# Shaping a minibinder against a GNAT family N-acetyltransferase

The target is a GNAT family N-acetyltransferase from Bacilli, or possibly one domain of it: MIKKNNNYGSYKISIDLDQKFIGLAHLTLNEKQPNEAEIGYMILPKYWGRGYGTGVANQLIEIASRLGLEKIQAIIDPENVASRKILSNQGFISEIVCEIDGLPGEILSKKL

The starting binder has 63 residues: MSLRRLLTLQSSSKSPKEAIRLIKKYQQRQKEKGESISKEFEEAIEEFLEALEEEEREERARR

Folding the sequences together gives this model.
Amino acid sequence: MIKKNNNYGSYKISIDLDQKFIGLAHLTLNEKQPNEAEIGYMILPKYWGRGYGTGVANQLIEIASRLGLEKIQAIIDPENVASRKILSNQGFISEIVCEIDGLPGEILSKKL
Amino acid sequence: MSLRRLLTLQSSSKSPKEAIRLIKKYQQRQKEKGESISKEFEEAIEEFLEALEEEEREERARR
């Protein structure tokens, strides 16, 4: 479950009633394309493989849809097979693999 | 390195050690730039980093 710090933006990811912290997420509006946004998340390694990444991605997509956005993007390491599978299963399509901010990157997008 | 780039890559294929390094670089740049993000989120990043460091320590101790 994502806890909002504001209407949209940066979030702590927590699970269940004891509010166990498992990671961070964001949804950030594109300054030049305000009907588009970027999403991302980062889960602590001890919680990998439990479906939390899929759940967070679903929640971010849901938030973007409620905001009326037309498109969202996610950027991953091209070697990050798990994240690509999660995003592909949610309807994201790989657009380009290139260097981003000095690191290998892959941009995937989803129309809403 | 921006917050967005930091948060897009750390969920599965990077080692905890590499993740720790990237987060520390992000924090250093935040101090130099004076970038305005919520204090609550800055504390959350610190919490994430501490958890990674603890996991790395535990892993090494088991060897």

The site spans several target strands and nearby loops. The binder's first helix lies across target Leu24, His26, Met42, Ile75 and Leu103, near the acidic Glu38 and Asp101. Its third helix covers target Phe21, Leu24 and Leu44, beside Lys12. All structures and outcomes here are computed rather than measured, so every effect on binding is a prediction.

Each mutant is built from the current lead, initially the starting binder, and compared with it. Replacements always refer to the binder.

## 1. Positions 6 and 47

Leu6 grazes target Met42, while Glu47 forms a salt bridge with target Lys12 and rests on Phe21. What do p.Leu6Ile and p.Glu47Asn do?

The mutant scores below the current lead, with no reliable placement on the target. Neutral asparagine cannot form the salt bridge, which may contribute.

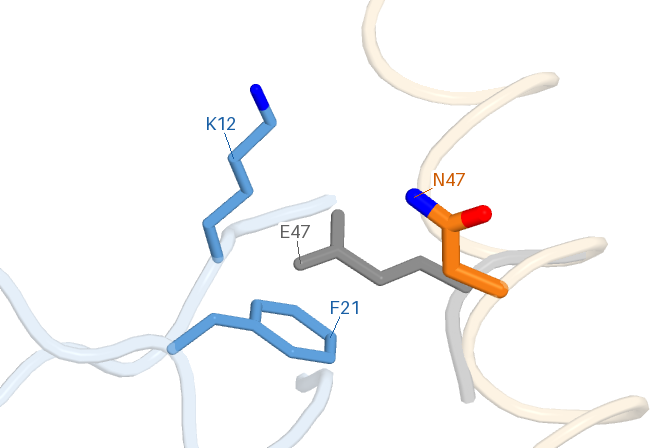
The p.Glu47Asn replacement beside target Lys12 and Phe21, with the old side chain gray, the new one orange and target residues blue. In every panel, a dashed line is a polar contact in that particular model; the description keeps to bonds found in a majority of the models.

## 2. Positions 7 and 23

Leu7 sits against target Leu24, His26 and Met42; Ile23 has no lasting target contact. How do p.Leu7Gln and p.Ile23Phe fare?

They score below the current lead, leaving the binding arrangement uncertain. A polar amide may suit that largely hydrophobic patch poorly, or phenylalanine may disturb the binder's own packing.

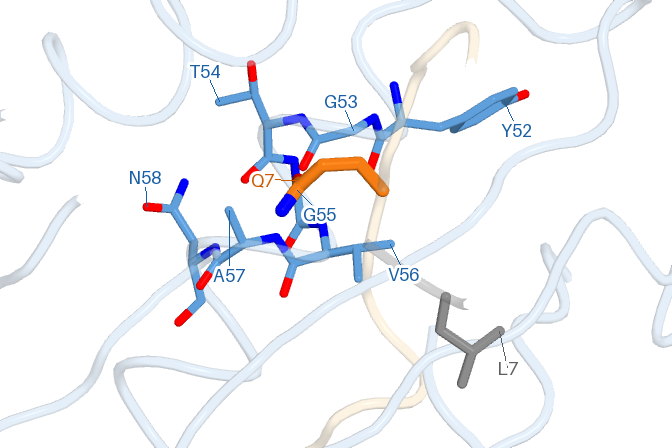
The p.Leu7Gln replacement, shown with target residues Tyr52 through Asn58.

## 3. Positions 4, 6, 13 and 19

Arg4 pairs with target Glu38, Leu6 grazes Met42, Ser13 brushes Trp48 and Glu79, and Ala19 has no steady partner. What follows from p.Arg4Leu, p.Leu6Arg, p.Ser13Gly and p.Ala19Gln?

This mutant scores above the current lead and takes its place, carrying all four replacements forward. The binder shifts, and Arg6 forms salt bridges with target Glu38 and Asp101 while lying against Ile75. Leu4 has no steady contact; Gly13 and Gln19 touch only lightly. A positive charge reaching both acids plausibly helps, though its share is not isolated.

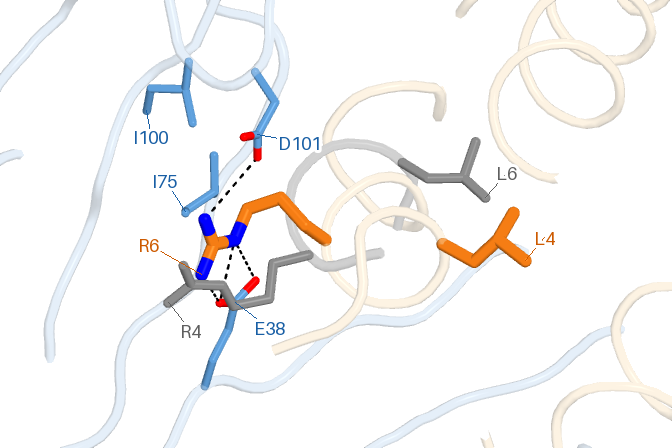
The p.Leu6Arg and p.Arg4Leu replacements near target Glu38, Ile75, Ile100 and Asp101.

## 4. Positions 12, 23, 41 and 48

Ser12 hydrogen-bonds with target Tyr41 and Asn80, Ile23 skims Met42, and Phe41 meets Ser10, Leu24 and His26. Phe48 fills a patch of target Phe21, Gly23, Leu24, Met42, Ile43 and Leu44. Where do p.Ser12Gln, p.Ile23Leu, p.Phe41His and p.Phe48Ile take us?

The score falls far below the current lead's, and no dependable complex emerges. Isoleucine probably cannot cover that broad patch as a flat ring does.

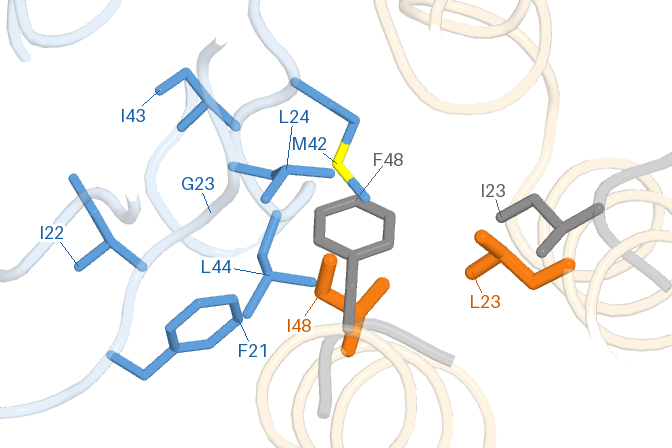
The p.Phe48Ile and p.Ile23Leu replacements, with target Phe21, Leu24, Met42 and Leu44.

## 5. Positions 5 and 14

Arg5 hydrogen-bonds to target Ser10 and lies along His26 and Thr28, while Lys14 pairs with target Asp77. What happens with p.Arg5Ile and p.Lys14Phe?

The pair scores far below the current lead and has no convincing placement. Neither hydrophobic side chain can reproduce the polar interaction it displaces, a likely cost.

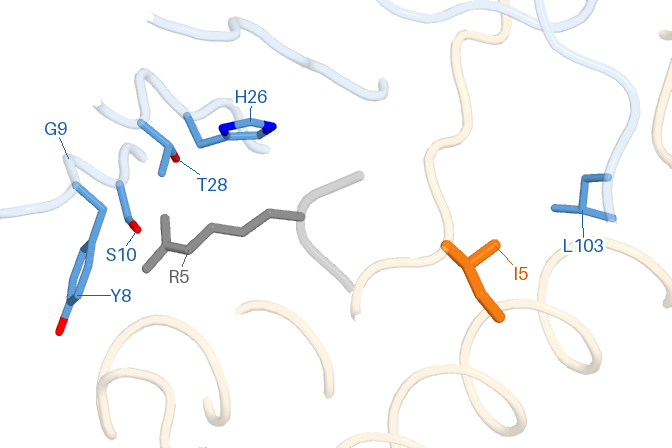
The p.Arg5Ile replacement near target Ser10, His26 and Thr28.

## 6. Positions 3, 9, 10 and 23

Leu3 touches target Asp101, Leu9 meets Gly40, Tyr41 and Ile76, and Ile23 skims Met42. Gln10 rests on target Ile75 and Leu103 and hydrogen-bonds to the backbone of Ile100, Leu103 and Pro104. How does the site take p.Leu3Phe, p.Leu9Phe, p.Gln10Leu and p.Ile23Leu?

Far below the current lead is where this mutant scores, its orientation unresolved. Leucine lacks the amide behind Gln10's side-chain hydrogen bonds, and the added rings may crowd the helix.

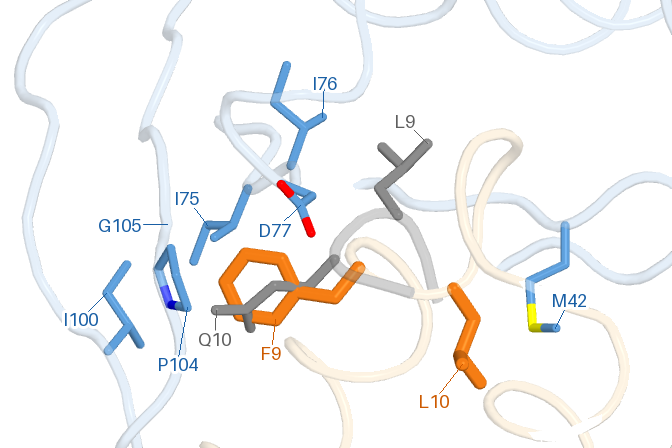
The p.Leu9Phe and p.Gln10Leu replacements near target Ile75, Ile76, Ile100 and Pro104.

## 7. Positions 7, 9, 10 and 47

Leu7 brushes target Leu103, Leu9 meets Tyr41 and Ile76, Gln10 bonds to the target backbone, and Glu47 pairs with Lys12. What comes of p.Leu7Ile, p.Leu9Asn, p.Gln10Ala and p.Glu47Met?

The mutant scores below the current lead. Ile7 reaches target Met42 and Asn9 meets Ile75, but Ala10 only skims Leu103, and Met47 keeps Phe21 without the salt bridge. These lost polar links may outweigh a new one between binder Arg5 and target Glu38.

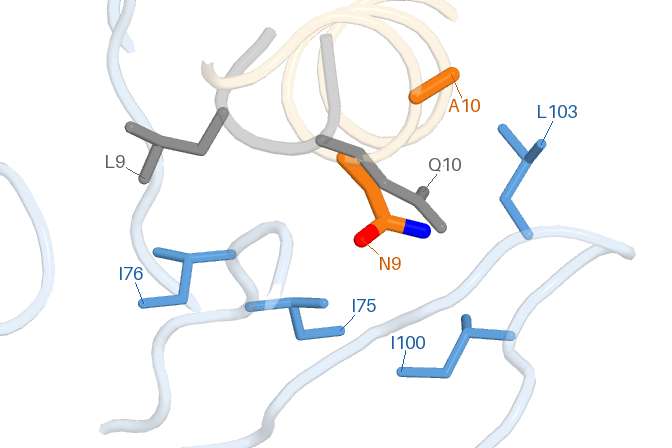
The p.Leu9Asn and p.Gln10Ala replacements beside target Ile75, Ile76, Ile100 and Leu103.

## 8. Positions 47 and 52

Glu47 pairs with target Lys12, and Leu52 rests on target Leu44 and Pro45. What is the effect of p.Glu47Asp and p.Leu52Phe?

Although charge and hydrophobic character are both kept, the mutant scores far below the current lead, without a trustworthy complex. Aspartate may be too short and is less suited to a helix; phenylalanine may be too bulky.

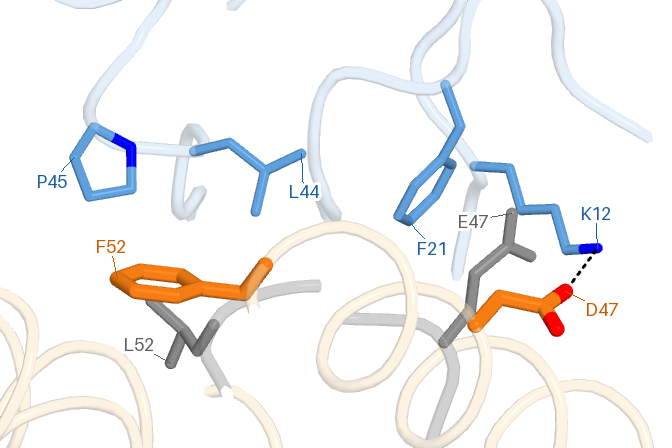
The p.Leu52Phe and p.Glu47Asp replacements with target Lys12, Phe21, Leu44 and Pro45.

## 9. Positions 19, 29, 47 and 55

Gln19 and Arg29 lightly touch target Met42 and Asp101, respectively. Glu47 pairs with target Lys12, and Glu55 leans on Pro45. What about p.Gln19Glu, p.Arg29Gln, p.Glu47Lys and p.Glu55Ala?

Together they score far below the current lead, and the model cannot place the binder with confidence. Lys47 would face target Lys12, probably turning attraction into repulsion.

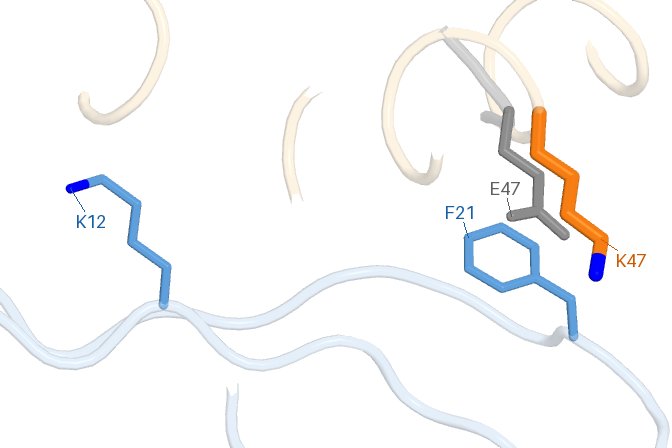
The p.Glu47Lys replacement beside target Lys12 and Phe21.

## 10. Positions 7, 9, 13 and 41

Leu7 brushes target Leu103, Leu9 meets Gly40, Tyr41 and Ile76, Gly13 skims Trp48 and Asn80, and Phe41 covers Ser10, Leu24 and His26. How do p.Leu7Asp, p.Leu9Ala, p.Gly13Ser and p.Phe41Tyr compare?

No clear binding arrangement appears, and the mutant scores far below the current lead. Losing two leucines plausibly strips the first helix of useful hydrophobic surface.

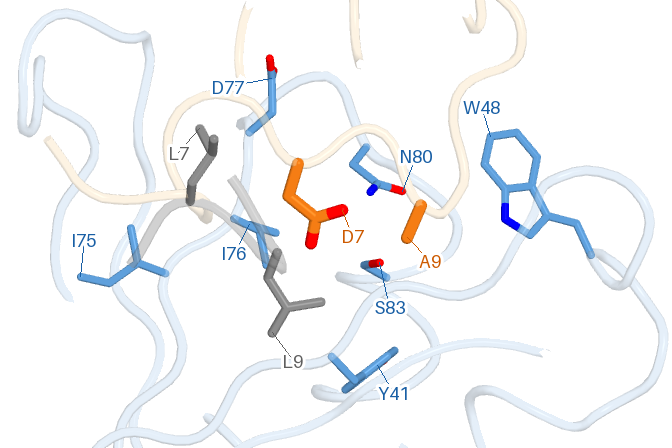
The p.Leu9Ala and p.Leu7Asp replacements near target Tyr41, Ile75, Ile76 and Asn80.

## 11. Positions 6, 10, 13 and 48

Arg6 bridges target Glu38 and Asp101, Gln10 bonds to the target backbone, Gly13 skims Trp48 and Asn80, and Phe48 fills the Phe21 patch. What results from p.Arg6Gln, p.Gln10Leu, p.Gly13Phe and p.Phe48Trp?

This combination scores below the current lead. In a shifted pose, binder Trp48 retains all of phenylalanine's partners, and Phe13 meets target Asp77, Glu79 and Asn80. Gln6 loses both salt bridges, however, and Leu10 merely rests on target Leu103, so the cost more likely lies in the first helix.

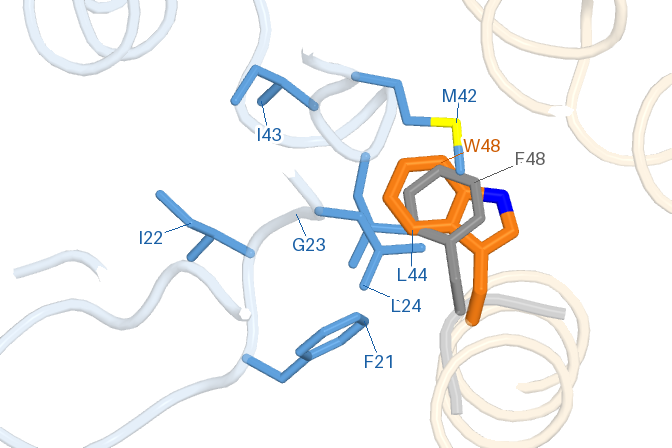
The p.Phe48Trp replacement against target Phe21, Gly23, Leu24 and Met42 through Leu44.

## 12. Positions 6, 7, 19 and 48

Arg6 holds the two target acids, Leu7 and Gln19 graze target Leu103 and Met42, and Phe48 covers its patch. What do we expect from p.Arg6His, p.Leu7Val, p.Gln19Phe and p.Phe48Gly?

The mutant scores far below the current lead and finds no reliable position. Glycine removes the ring and tends to loosen helices, while short, mostly neutral histidine is an unlikely substitute for arginine.

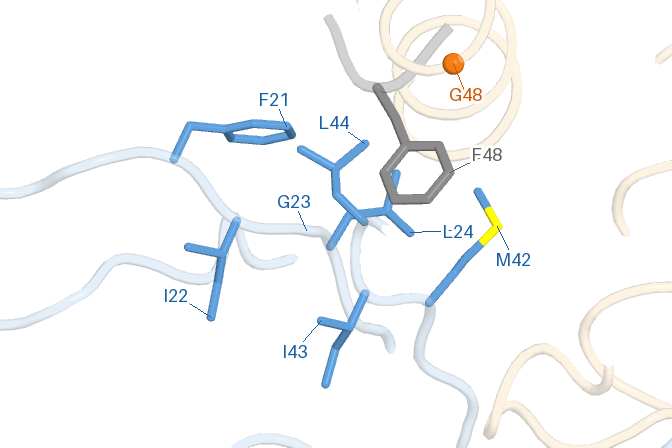
The p.Phe48Gly replacement with target Phe21, Leu24, Met42 and Leu44.

## 13. Positions 5, 9, 10 and 41

Arg5 and Phe41 both contact target Ser10 and His26, Leu9 meets Gly40, Tyr41 and Ile76, and Gln10 bonds to the target backbone. How do p.Arg5Gln, p.Leu9Phe, p.Gln10Arg and p.Phe41Arg play out?

They score below the current lead. Phe9 spreads onto target Ala74, Ile75, Ser83 and Leu87, and Arg10 keeps a hydrogen bond to Pro104. Yet Gln5 and Arg41 make only glancing contact, and binder Ser12 loses its hydrogen bonds. Wider packing in one spot apparently does not repay the losses elsewhere.

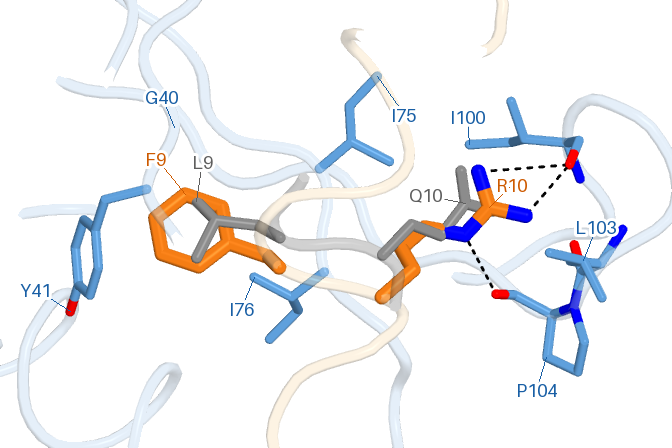
The p.Leu9Phe and p.Gln10Arg replacements among target Tyr41, Ile75, Ile76, Leu103 and Pro104.

## 14. Positions 6, 7, 47 and 48

Arg6 pairs with target Glu38 and Asp101, Leu7 brushes Leu103, Glu47 pairs with Lys12, and Phe48 fills the Phe21 patch. What do p.Arg6Glu, p.Leu7Lys, p.Glu47Asp and p.Phe48Met bring?

The result scores far below the current lead, with its docking in doubt. Glu6 would bring negative charge to two target acids, and flexible methionine may stand in poorly for a ring.

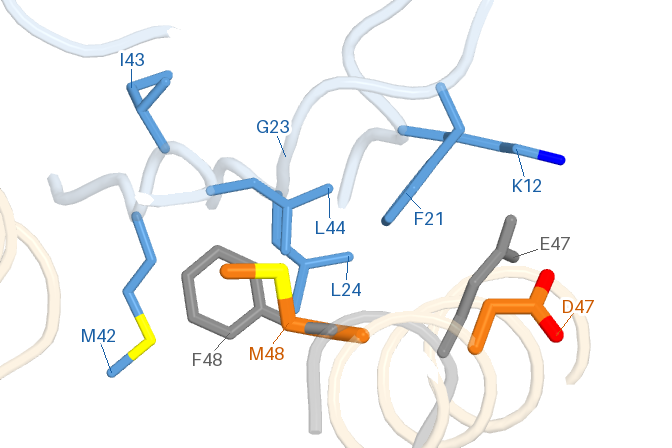
The p.Phe48Met and p.Glu47Asp replacements near target Lys12, Phe21, Leu24 and Met42.

## 15. Positions 26 and 48

Tyr26 hydrogen-bonds to the backbone of target Asp101 and rests on Leu103, while Phe48 covers the Phe21 patch. What happens with p.Tyr26Glu and p.Phe48Tyr?

This mutant scores far above the current lead and succeeds it, keeping both replacements. Tyr48 has the same partners as phenylalanine, and Glu26 has no steady target contact. The binder shifts: its Leu4 settles on target His26 and Met42, and its Arg5 pairs with Glu38. Removing Tyr26 may let the first helix reseat, but the contacts do not reveal which replacement is responsible.

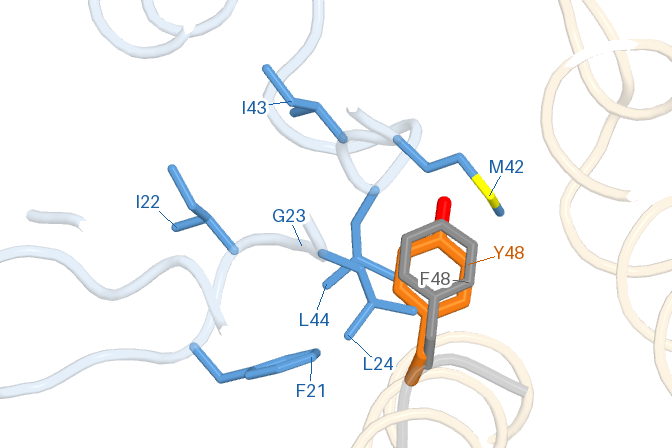
The p.Phe48Tyr replacement against target Phe21, Gly23, Leu24 and Met42 through Leu44.

## 16. Positions 6, 9, 38 and 55

Arg6 now hydrogen-bonds to the backbone of target Asp101 and rests on Leu103, and Leu9 meets Ile75, Ile76 and Leu103. Ser38 has no steady partner; Glu55 lies on target Pro45 and bonds to the Lys46 backbone. Where do p.Arg6Pro, p.Leu9Phe, p.Ser38Thr and p.Glu55Ala land?

They score far below the current lead. The pose moves, Pro6 and Ala55 lose hold of the target, Phe9 keeps Ile75 and Ile76 but not Leu103, and Thr38 grazes Asn6. Two hydrogen-bonding side chains are gone, and proline probably distorts the first helix.

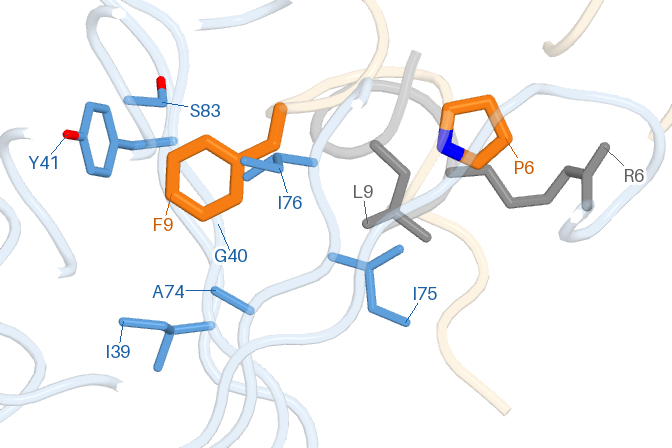
The p.Leu9Phe and p.Arg6Pro replacements, with target Gly40, Tyr41, Ile75 and Ile76.

## 17. Positions 12, 14, 45 and 51

Ser12 sits against target Asp77 and Asn80, Lys14 skims Pro45 and Trp48, Ile45 grazes Leu24, and Ala51 touches Leu44. What follows from p.Ser12Leu, p.Lys14Ile, p.Ile45Val and p.Ala51Pro?

The score drops far below the current lead's, with no credible placement. Proline may kink the third helix, and leucine seems ill matched to Ser12's polar neighbors.

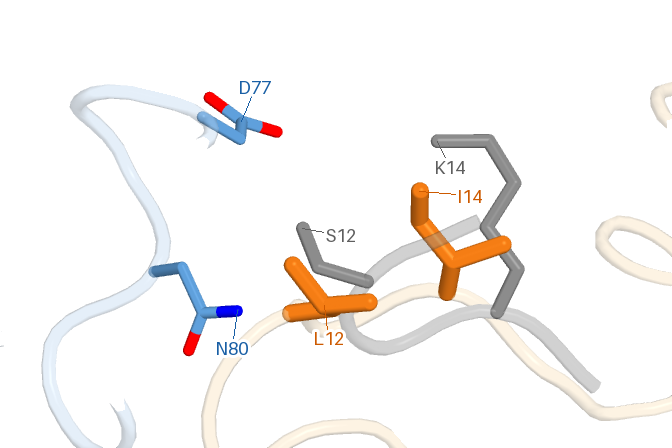
The p.Ser12Leu and p.Lys14Ile replacements near target Asp77 and Asn80.

## 18. Positions 4, 7, 16 and 41

Leu4 rests on target Leu24, His26 and Met42, Leu7 on Met42 and Pro16 on Pro45; Phe41 brushes Asn5 and Ser10. How do p.Leu4Lys, p.Leu7Ile, p.Pro16Arg and p.Phe41Tyr fare?

The mutant scores below the current lead. Ile7 and Arg16 keep their predecessors' partners, while Tyr41 has none. Lys4 hydrogen-bonds to target Ser10 and keeps His26 but leaves Leu24 and Met42. That lost hydrophobic contact may matter, as may a shift that draws binder Glu55 off target Pro45.

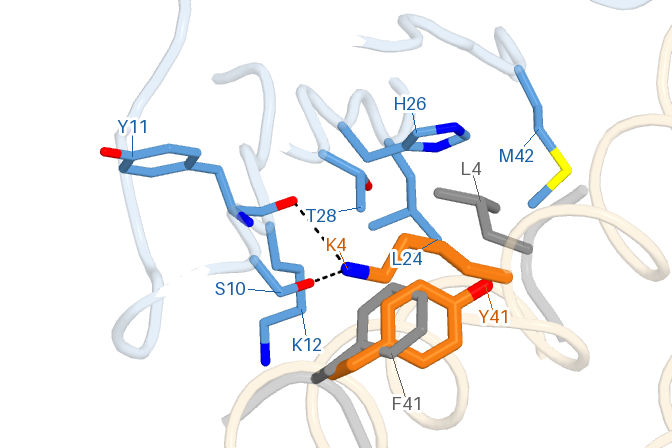
The p.Leu4Lys and p.Phe41Tyr replacements near target Ser10, Leu24, His26 and Met42.

## 19. Positions 47 and 48

Glu47 pairs with target Lys12 and touches Phe21, and Tyr48 fills the adjoining patch. What do p.Glu47Trp and p.Tyr48Gly do?

This mutant scores far below the current lead. Trp47 lies against target Lys12, Phe21 and Leu24 without a salt bridge, and Gly48 only skims Leu24. The binder shifts, pulling its Leu4 and Leu7 off target Met42. A ring next door apparently cannot make up for the emptied patch and lost charge.

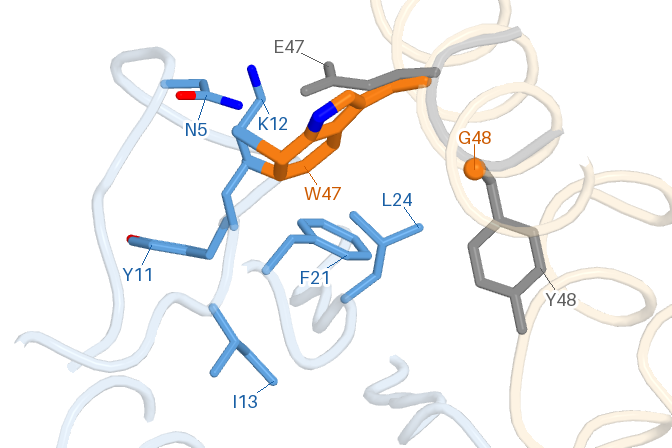
The p.Tyr48Gly and p.Glu47Trp replacements beside target Lys12, Phe21 and Leu24.

## What this target wants

The best design is mutant 15, which scores far above the starting binder and has a confidently predicted interface. It carries p.Arg4Leu, p.Leu6Arg, p.Ser13Gly, p.Ala19Gln, p.Tyr26Glu and p.Phe48Tyr: MSLLRRLTLQSSGKSPKEQIRLIKKEQQRQKEKGESISKEFEEAIEEYLEALEEEEREERARR

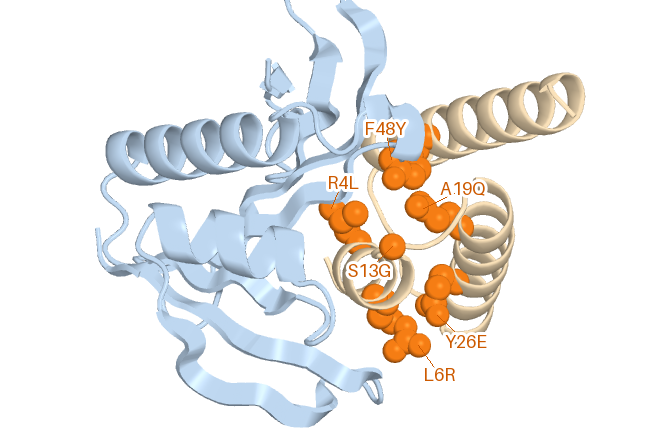
The whole final complex, with the target pale blue, the binder pale orange and side chains that differ from the start as orange spheres.

Because every mutant combines replacements, preferences at single positions remain inferences. On the third helix, the predictions favor an aromatic ring at binder position 48, tyrosine in the best design, over target Phe21, Gly23, Leu24 and Met42 through Leu44. They favor glutamate at 47 opposite target Lys12, with Ala51, Leu52 and Glu55 lining the target's Leu44 to Lys46 stretch.

On the first helix, they favor leucines at 4 and 7 around target Met42, and at 9 against Ile75, Ile76 and Leu103. Arginines at 5 and 6 suit target Glu38 and the Asp101 backbone. Glutamine is preferred at 10, beside target Leu103, and a small polar serine at 12, beside Asp77 and Asn80. Position 26 needs no target contact.

The predictions argue against removing the ring at 48, shortening or losing the acid at 47, placing like charges face to face, introducing proline into either contact helix, and trading polar links for hydrophobic bulk.